# A nanobody against a helix-and-loop surface of a YCII-related protein

The surface that the binder covers combines a helical face, where methionines and aromatic residues lie beside charged ones, with a neighboring glycine-rich loop. It belongs to a YCII-related domain-containing protein from the Terrabacteria group, and the binder is a nanobody. All structures and binding outcomes described here come from computation, not measurement.

Target sequence: MGNYVLVYHGGGAGSTPEDVDRTMKAWMAWFAELGDALVDGGNPTVRTKLVSPDGSVTDDPNGPTGYSVIQADSIDAAVELAKGCPGLADGTSVQVAETVRM

Starting nanobody: QVQLQESGGGLVQAGGSLRLSCAVSGITVDENVMYWYRQAPGKQRELVAIILNERAIMYADSAKGRFTISRDNTKNTVYLQMDNLKPEDTAVYYCNAERDSDDYWGQGTQVTVSS

Computed backbone of the complex, before any changes:
Amino acid sequence: MGNYVLVYHGGGAGSTPEDVDRTMKAWMAWFAELGDALVDGGNPTVRTKLVSPDGSVTDDPNGPTGYSVIQADSIDAAVELAKGCPGLADGTSVQVAETVRM
Amino acid sequence: QVQLQESGGGLVQAGGSLRLSCAVSGITVDENVMYWYRQAPGKQRELVAIILNERAIMYADSAKGRFTISRDNTKNTVYLQMDNLKPEDTAVYYCNAERDSDDYWGQGTQVTVSS
Repeated sequence: MGNYVLVYHGGGAGSTPEDVDRTMKAWMAWFAELGDALVDGGNPTVRTKLVSPDGSVTDDPNGPTGYSVIQADSIDAAVELAKGCPGLADGTSVQVAETVRM
Repeated sequence: QVQLQESGGGLVQAGGSLRLSCAVSGITVDENVMYWYRQAPGKQRELVAIILNERAIMYADSAKGRFTISRDNTKNTVYLQMDNLKPEDTAVYYCNAERDSDDYWGQGTQVTVSS
């Protein structure tokens, strides 16, 4: 059993009240299906900057659009859970990163 | 059978705070997804916040950073803490639950923010 960071990329289609309502309900339904596997539903992100080794800073338009944290027995199990993400239907990618306790 | 009753609305000056309550009977708040919506005159009703549990909460952009949804399972009640209120937040606020294709709504509570 370990923690996996889900990093979302892309998505964000539609901004009418009806689109927002449908999208938030779909994400909440997925979180409900995850149940105890959901460690942190996370947040959307809006601005991303990249700090490079030489200290330079750039905007990163391809940065994350949100994150969550889940727990699962393996990275393959975490990937199967991530396949339920409703953002996949709207062009969102879900990056699944295994954490290790330090 | 299922009843939702909002309270806590009122008149407040811009920058002020209000805490809305939604008392629920007939279903339990810890087994259902609970919602806050609002509707300003002449506008579509819009989603404000959703809570499944303390690990799964979502806010519409207009509410982020200013509003906090929470619940008290022992009182079967959902709350919306609204801080730094703006005149644009003036609306009737509704508590909502969705269960097996049924929608349950409260009567709403008026929030009026004066400039």

Numbering runs sequentially along each chain and follows no antibody scheme. At the outset, the nanobody's CDR2 lies over target M24, W27, M28, F31 and A32 and reaches the loop at L38 and G41. Binder Y35, Y37, L47 and E98 gather around the target's charged D21 and K25. Each candidate carries one or more swaps in the nanobody and is compared with the current lead, initially the starting design.

## CDR2 across the helical face and loop

The swap I50->K ranks lower than the starting design. Binder I50 packs against target M24 and M28, whereas the lysine variant cannot be placed on the target with confidence. A charged group is probably hard to accommodate between methionines, which offer little to compensate for the water it must shed.

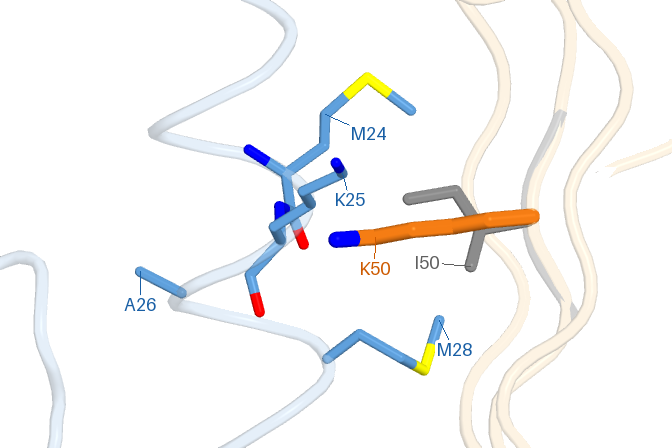
I50->K overlaid on the earlier pose near target M24, K25 and M28, with the old side chain gray, the new one orange and target residues blue. Here and below, any dashes link polar atoms that lie close in one sampled model; the description keeps to bonds found in a majority of the models.

M58->Y is computed to be unfavorable. The binder's methionine rests on target M24, W27 and M28, and no reliable pose emerges with tyrosine. Methionine can bend to follow an uneven nonpolar surface, which a rigid ring may be unable to do.

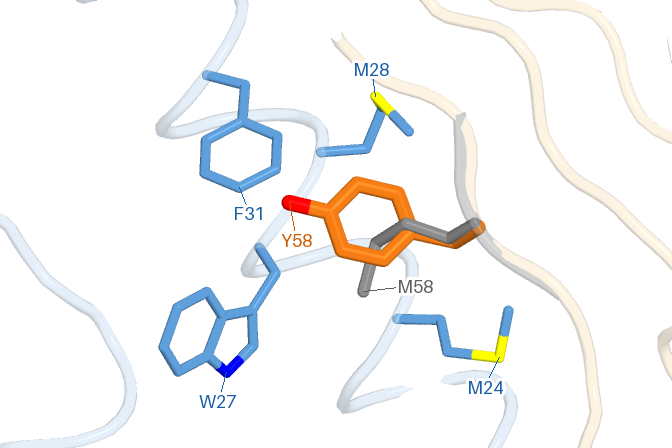
M58->Y overlaid on the earlier pose, with target M24, W27, M28 and F31.

A56->F is predicted to be damaging. Binder A56 sets its methyl group against target F31, and with phenylalanine the arrangement of the complex becomes uncertain. Although aromatic rings often pair well, there may be too little room for another here.

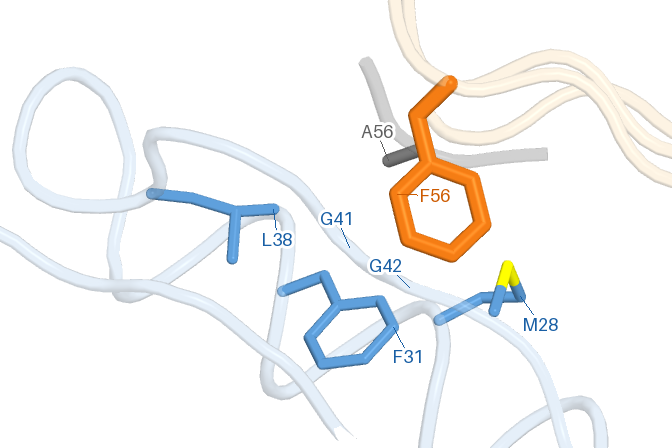
A56->F beside target M28, F31, L38 and G41.

A56->G also ranks lower. Glycine removes the methyl group that meets target F31, and the model does not settle on a pose. Loss of that packing, or added flexibility in CDR2, could be responsible.

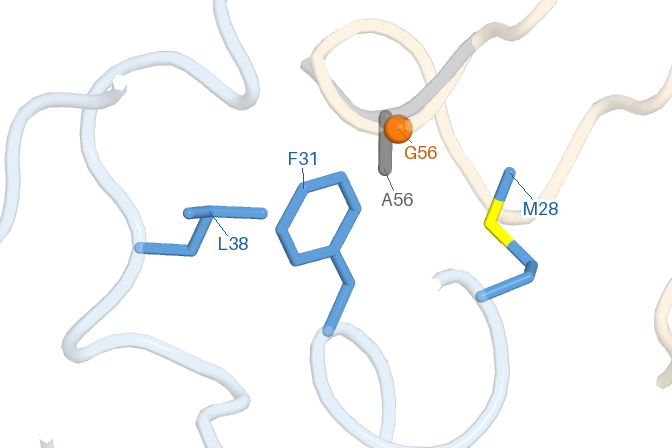
A56->G overlaid on the earlier pose, with target M28, F31 and L38.

For R55->L, the computed outcome is unfavorable. Binder R55 hydrogen-bonds to the backbone of target L38, while its own main chain bonds to that of G41. The leucine variant has no dependable pose, plausibly because its side chain cannot donate a hydrogen bond to the exposed loop backbone.

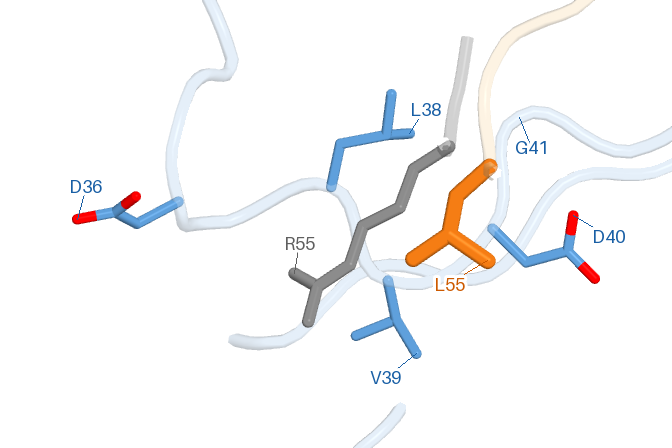
R55->L beside target L38, V39, D40 and G41.

The candidate carrying L52->Y ranks lower. Binder L52 lies against target M28, F31 and A32, but tyrosine leaves the binding geometry unresolved. Its longer, flat side chain and polar tip may fit poorly on this nonpolar patch.

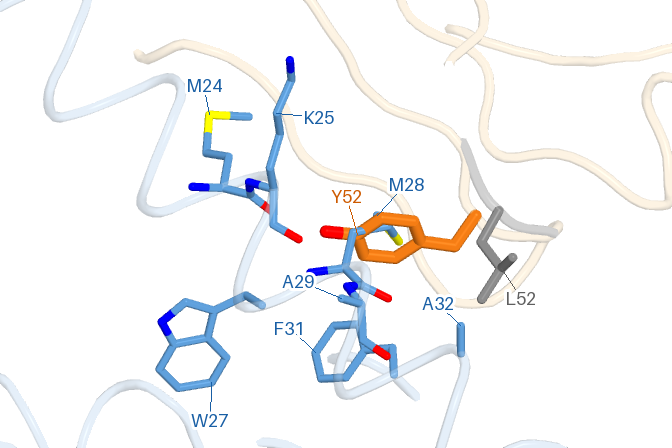
L52->Y overlaid on the earlier pose, with target M28, F31 and A32.

I50->V is predicted to be advantageous and becomes the current lead. Valine keeps the contact with target M28 and gives up that with M24. Elsewhere, binder Q44 comes to pack against target P17, while binder Y37 loses its hydrogen bond to target K25. The shorter side chain may let the nanobody sit differently on the helical face, though the contacts alone do not establish why it is preferred.

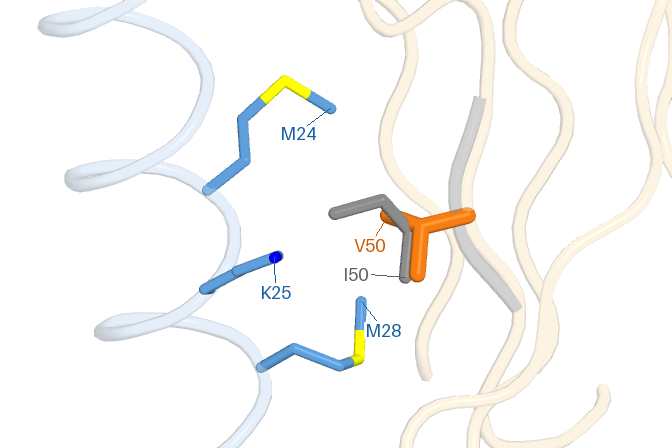
I50->V with target M24, K25 and M28.

On this new background, A56->Y ranks far lower. The binder's alanine now meets both M28 and F31 of the target, and substituting tyrosine leaves no trustworthy pose. As with phenylalanine, crowding is the likely explanation.

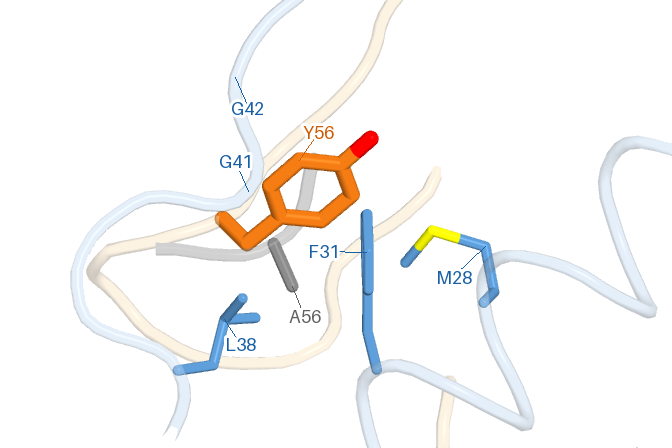
A56->Y beside target M28, F31, L38 and G41.

L52->T is computed to be strongly unfavorable. In the current lead, binder L52 covers target F31 and A32, whereas the threonine variant cannot be positioned reliably. Threonine is shorter and more polar, so this result and the tyrosine one together suggest a need for nonpolar bulk of about leucine's size.

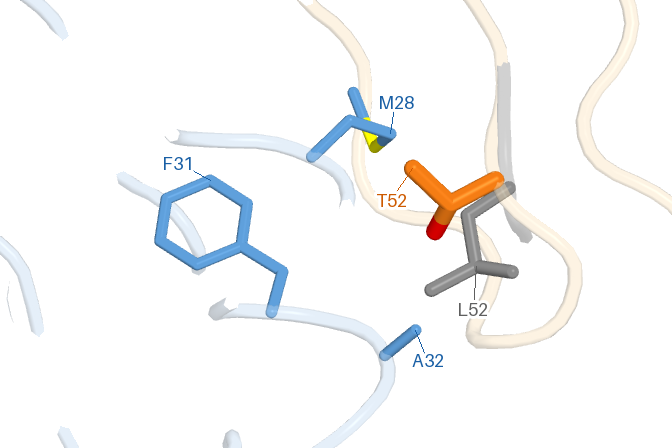
L52->T overlaid on the earlier pose, with target M28, F31 and A32.

## CDR1 and CDR2 around the target's methionines

V33->T ranks higher and is carried forward. Binder V33 has no consistent target contact in the current lead, and threonine only grazes target M28. The hydrogen bond from binder Y37 to target K25 returns, however. Threonine has nearly the shape of valine with a hydroxyl in place of a methyl, which may suit an edge position and indirectly adjust the neighboring contacts.

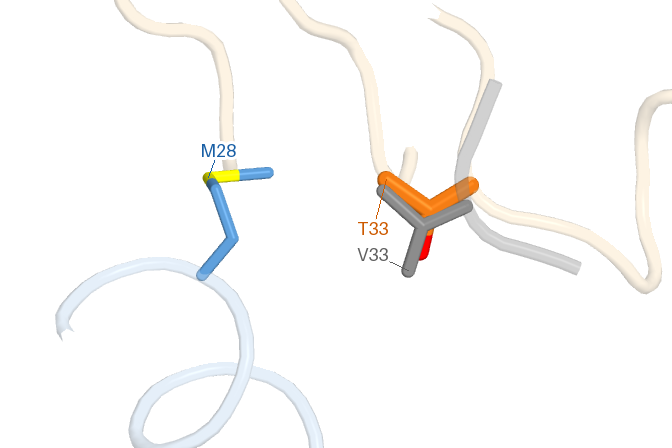
V33->T near target M28.

A56->W is predicted to be severely damaging. Alanine's contact with target F31 gives way to a complex with no well-defined pose. Since phenylalanine, tyrosine and glycine also rank below alanine, the site appears to call for a side chain that is present but very small.

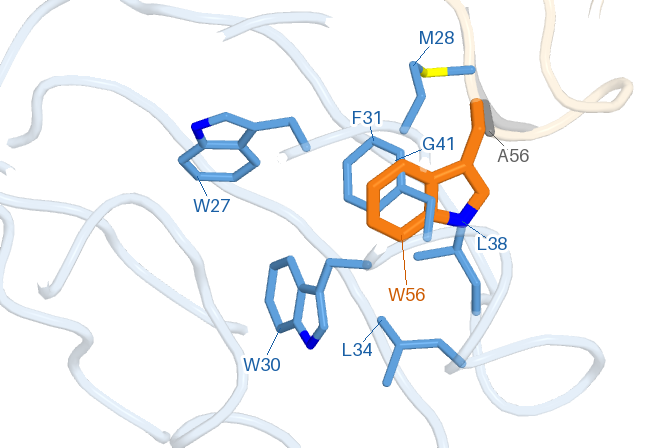
A56->W overlaid on the earlier pose, with target W27, M28, F31 and L38.

Y59->V is computed to be favorable, and this candidate takes over as the current lead. Old and new side chains both just brush target M24. Binder L47 gains packing against target D21, but binder Q44 loses a hydrogen bond to target E18, and binder L52 loses its packing on target F31. These mixed changes do not readily explain the improvement.

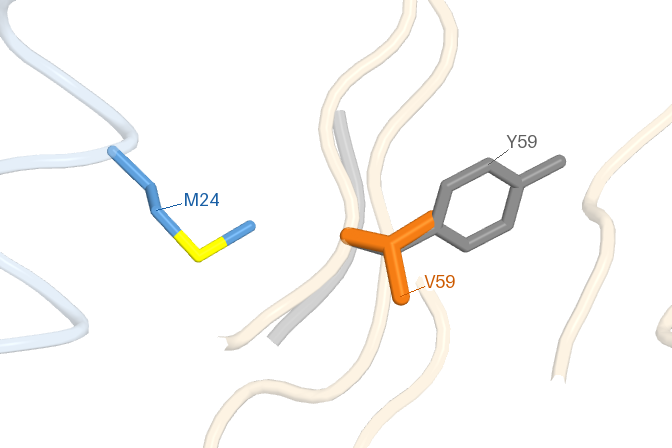
Y59->V near target M24.

With Y35->W, the design ranks lower. Binder Y35 packs against target K25, and tryptophan extends that contact to M24 and M28. Binder L52 also regains target F31, but the hydrogen bond between binder Y37 and target K25 disappears. The larger ring may disturb the polar arrangement around the lysine, and broader contact does not translate into better predicted binding.

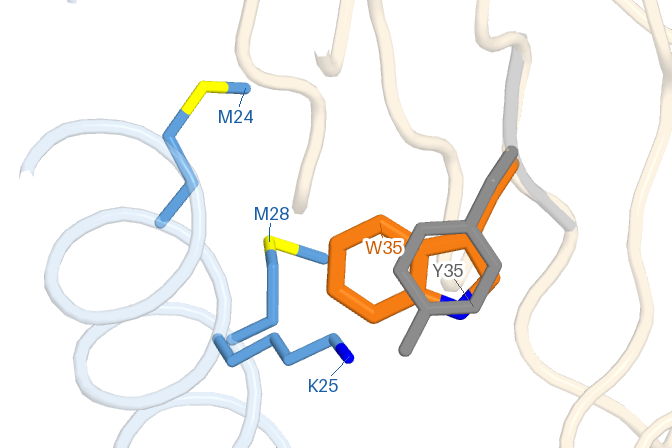
Y35->W with target M24, K25 and M28.

## The loop contact and positions along the helical face

Together, R55->K, I57->M and D100->N are predicted to be advantageous, and all three pass into the current lead. Binder K55 preserves arginine's hydrogen bonds to the backbone of target L38 and G41, keeps its packing on V39, and adds packing on L38. Lysine, like arginine, offers a hydrogen-bond donor at the end of a long aliphatic stem.

Binder M57 lightly touches target M28, where isoleucine had no lasting contact, and position 100 in CDR3 makes no stable contact as either residue. Binder Q44 recovers its hydrogen bond to target E18, and binder L52 again packs on target F31. Because the swaps arrive together, the gain cannot be assigned to any one of them.

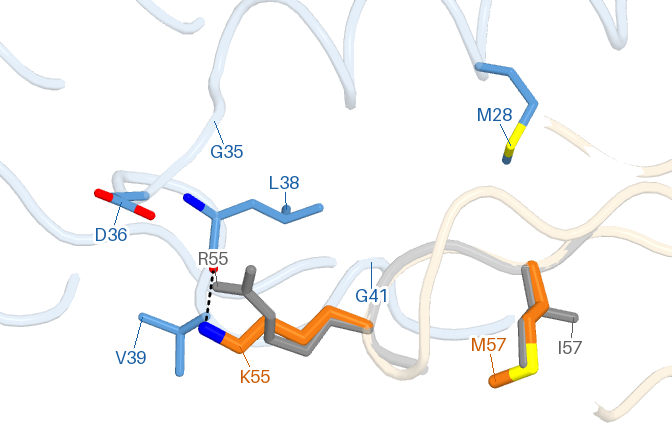
R55->K and I57->M with target M28, L38, V39 and G41.

V59->Y ranks lower, so valine stays. Once more, either residue makes only glancing contact with target M24. The preference for valine thus holds on a second background, and may arise within the nanobody, since the direct contact does not account for it.

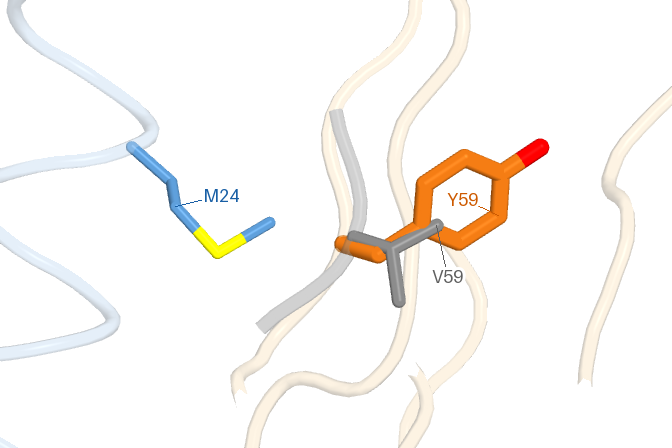
V59->Y near target M24.

The combination of Y35->D, L52->V and A56->G is computed to be highly unfavorable. In the current lead, these binder positions pack respectively against target K25, against F31 and A32, and against F31. The variant yields no credible pose. Each swap shrinks a contacting side chain, and any attraction between aspartate and target K25 apparently does not compensate. Only A56->G has ranked lower on its own, on an earlier background, so the shares of the loss are unknown.

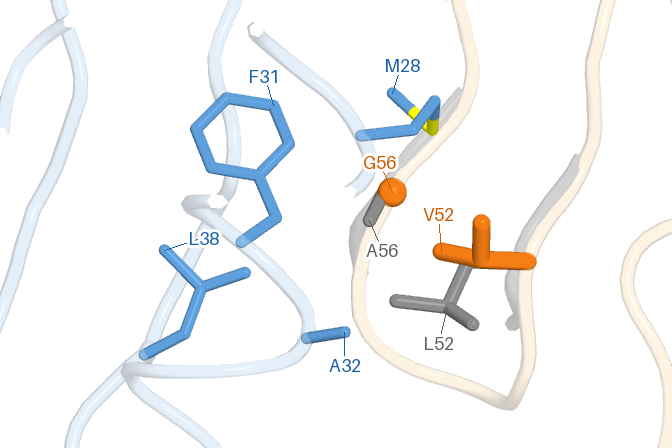
L52->V and A56->G overlaid on the earlier pose, with target M28, F31, A32 and L38.

V50->T is predicted to be tolerated, ranking about level with the current lead, which keeps valine. Both residues pack against target M28. Considered alongside isoleucine and lysine, this suggests that compact, branched shape matters more here than strict hydrophobicity.

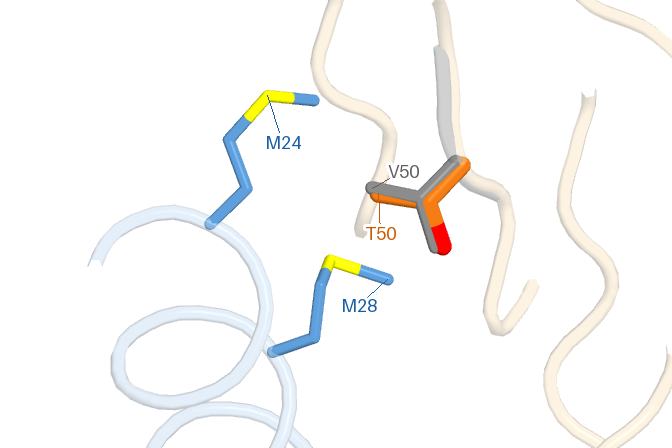
V50->T with target M24 and M28.

## The interface as a whole

The best design overall carries V33->T, I50->V, R55->K, I57->M, Y59->V and D100->N. It ranks far higher than the starting nanobody, and its interface is predicted with confidence.

Final nanobody: QVQLQESGGGLVQAGGSLRLSCAVSGITVDENTMYWYRQAPGKQRELVAVILNEKAMMVADSAKGRFTISRDNTKNTVYLQMDNLKPEDTAVYYCNAERNSDDYWGQGTQVTVSS

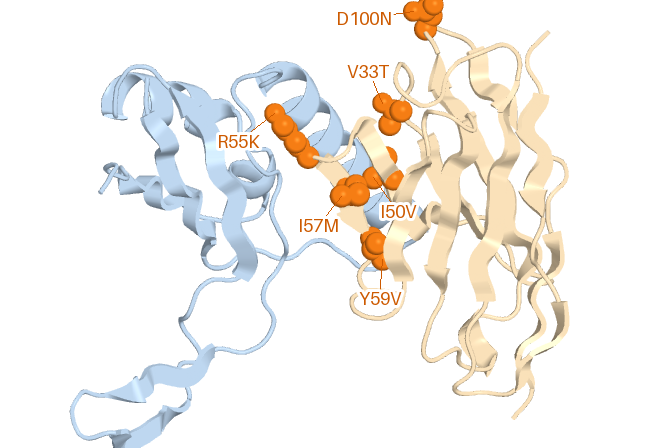
The final complex, with the target pale blue, the binder pale orange and the side chains that differ from the start shown as orange spheres.

The predictions favor a closely fitted CDR2 over the target's nonpolar helical face. They call for valine or threonine at binder position 50 against target M28, leucine at 52 against F31 and A32, alanine at 56 against F31, and flexible methionine at 58 across M24, W27 and M28. At the target loop, they favor a long hydrogen-bond donor, lysine or arginine, at binder position 55 to engage the L38 backbone, alongside the main-chain bond to G41.

Around the target's charged residues, the favored arrangement has binder Y35 packing on K25, Y37 hydrogen-bonding to D21 and K25, and L47 resting on D21 and M24. Binder Q44 and E46 meet target P17, Q44 also bonds to target E18, and binder K64 packs on target P44, although of these positions only 35 has been varied. At the margins, threonine at 33 and valine at 59 are preferred despite little direct contact.

The predictions argue against aromatic rings at binder positions 52, 56 and 58, tryptophan at 35 and a return to tyrosine at 59. They likewise disfavor lysine at 50, threonine at 52, leucine at 55 and glycine at 56.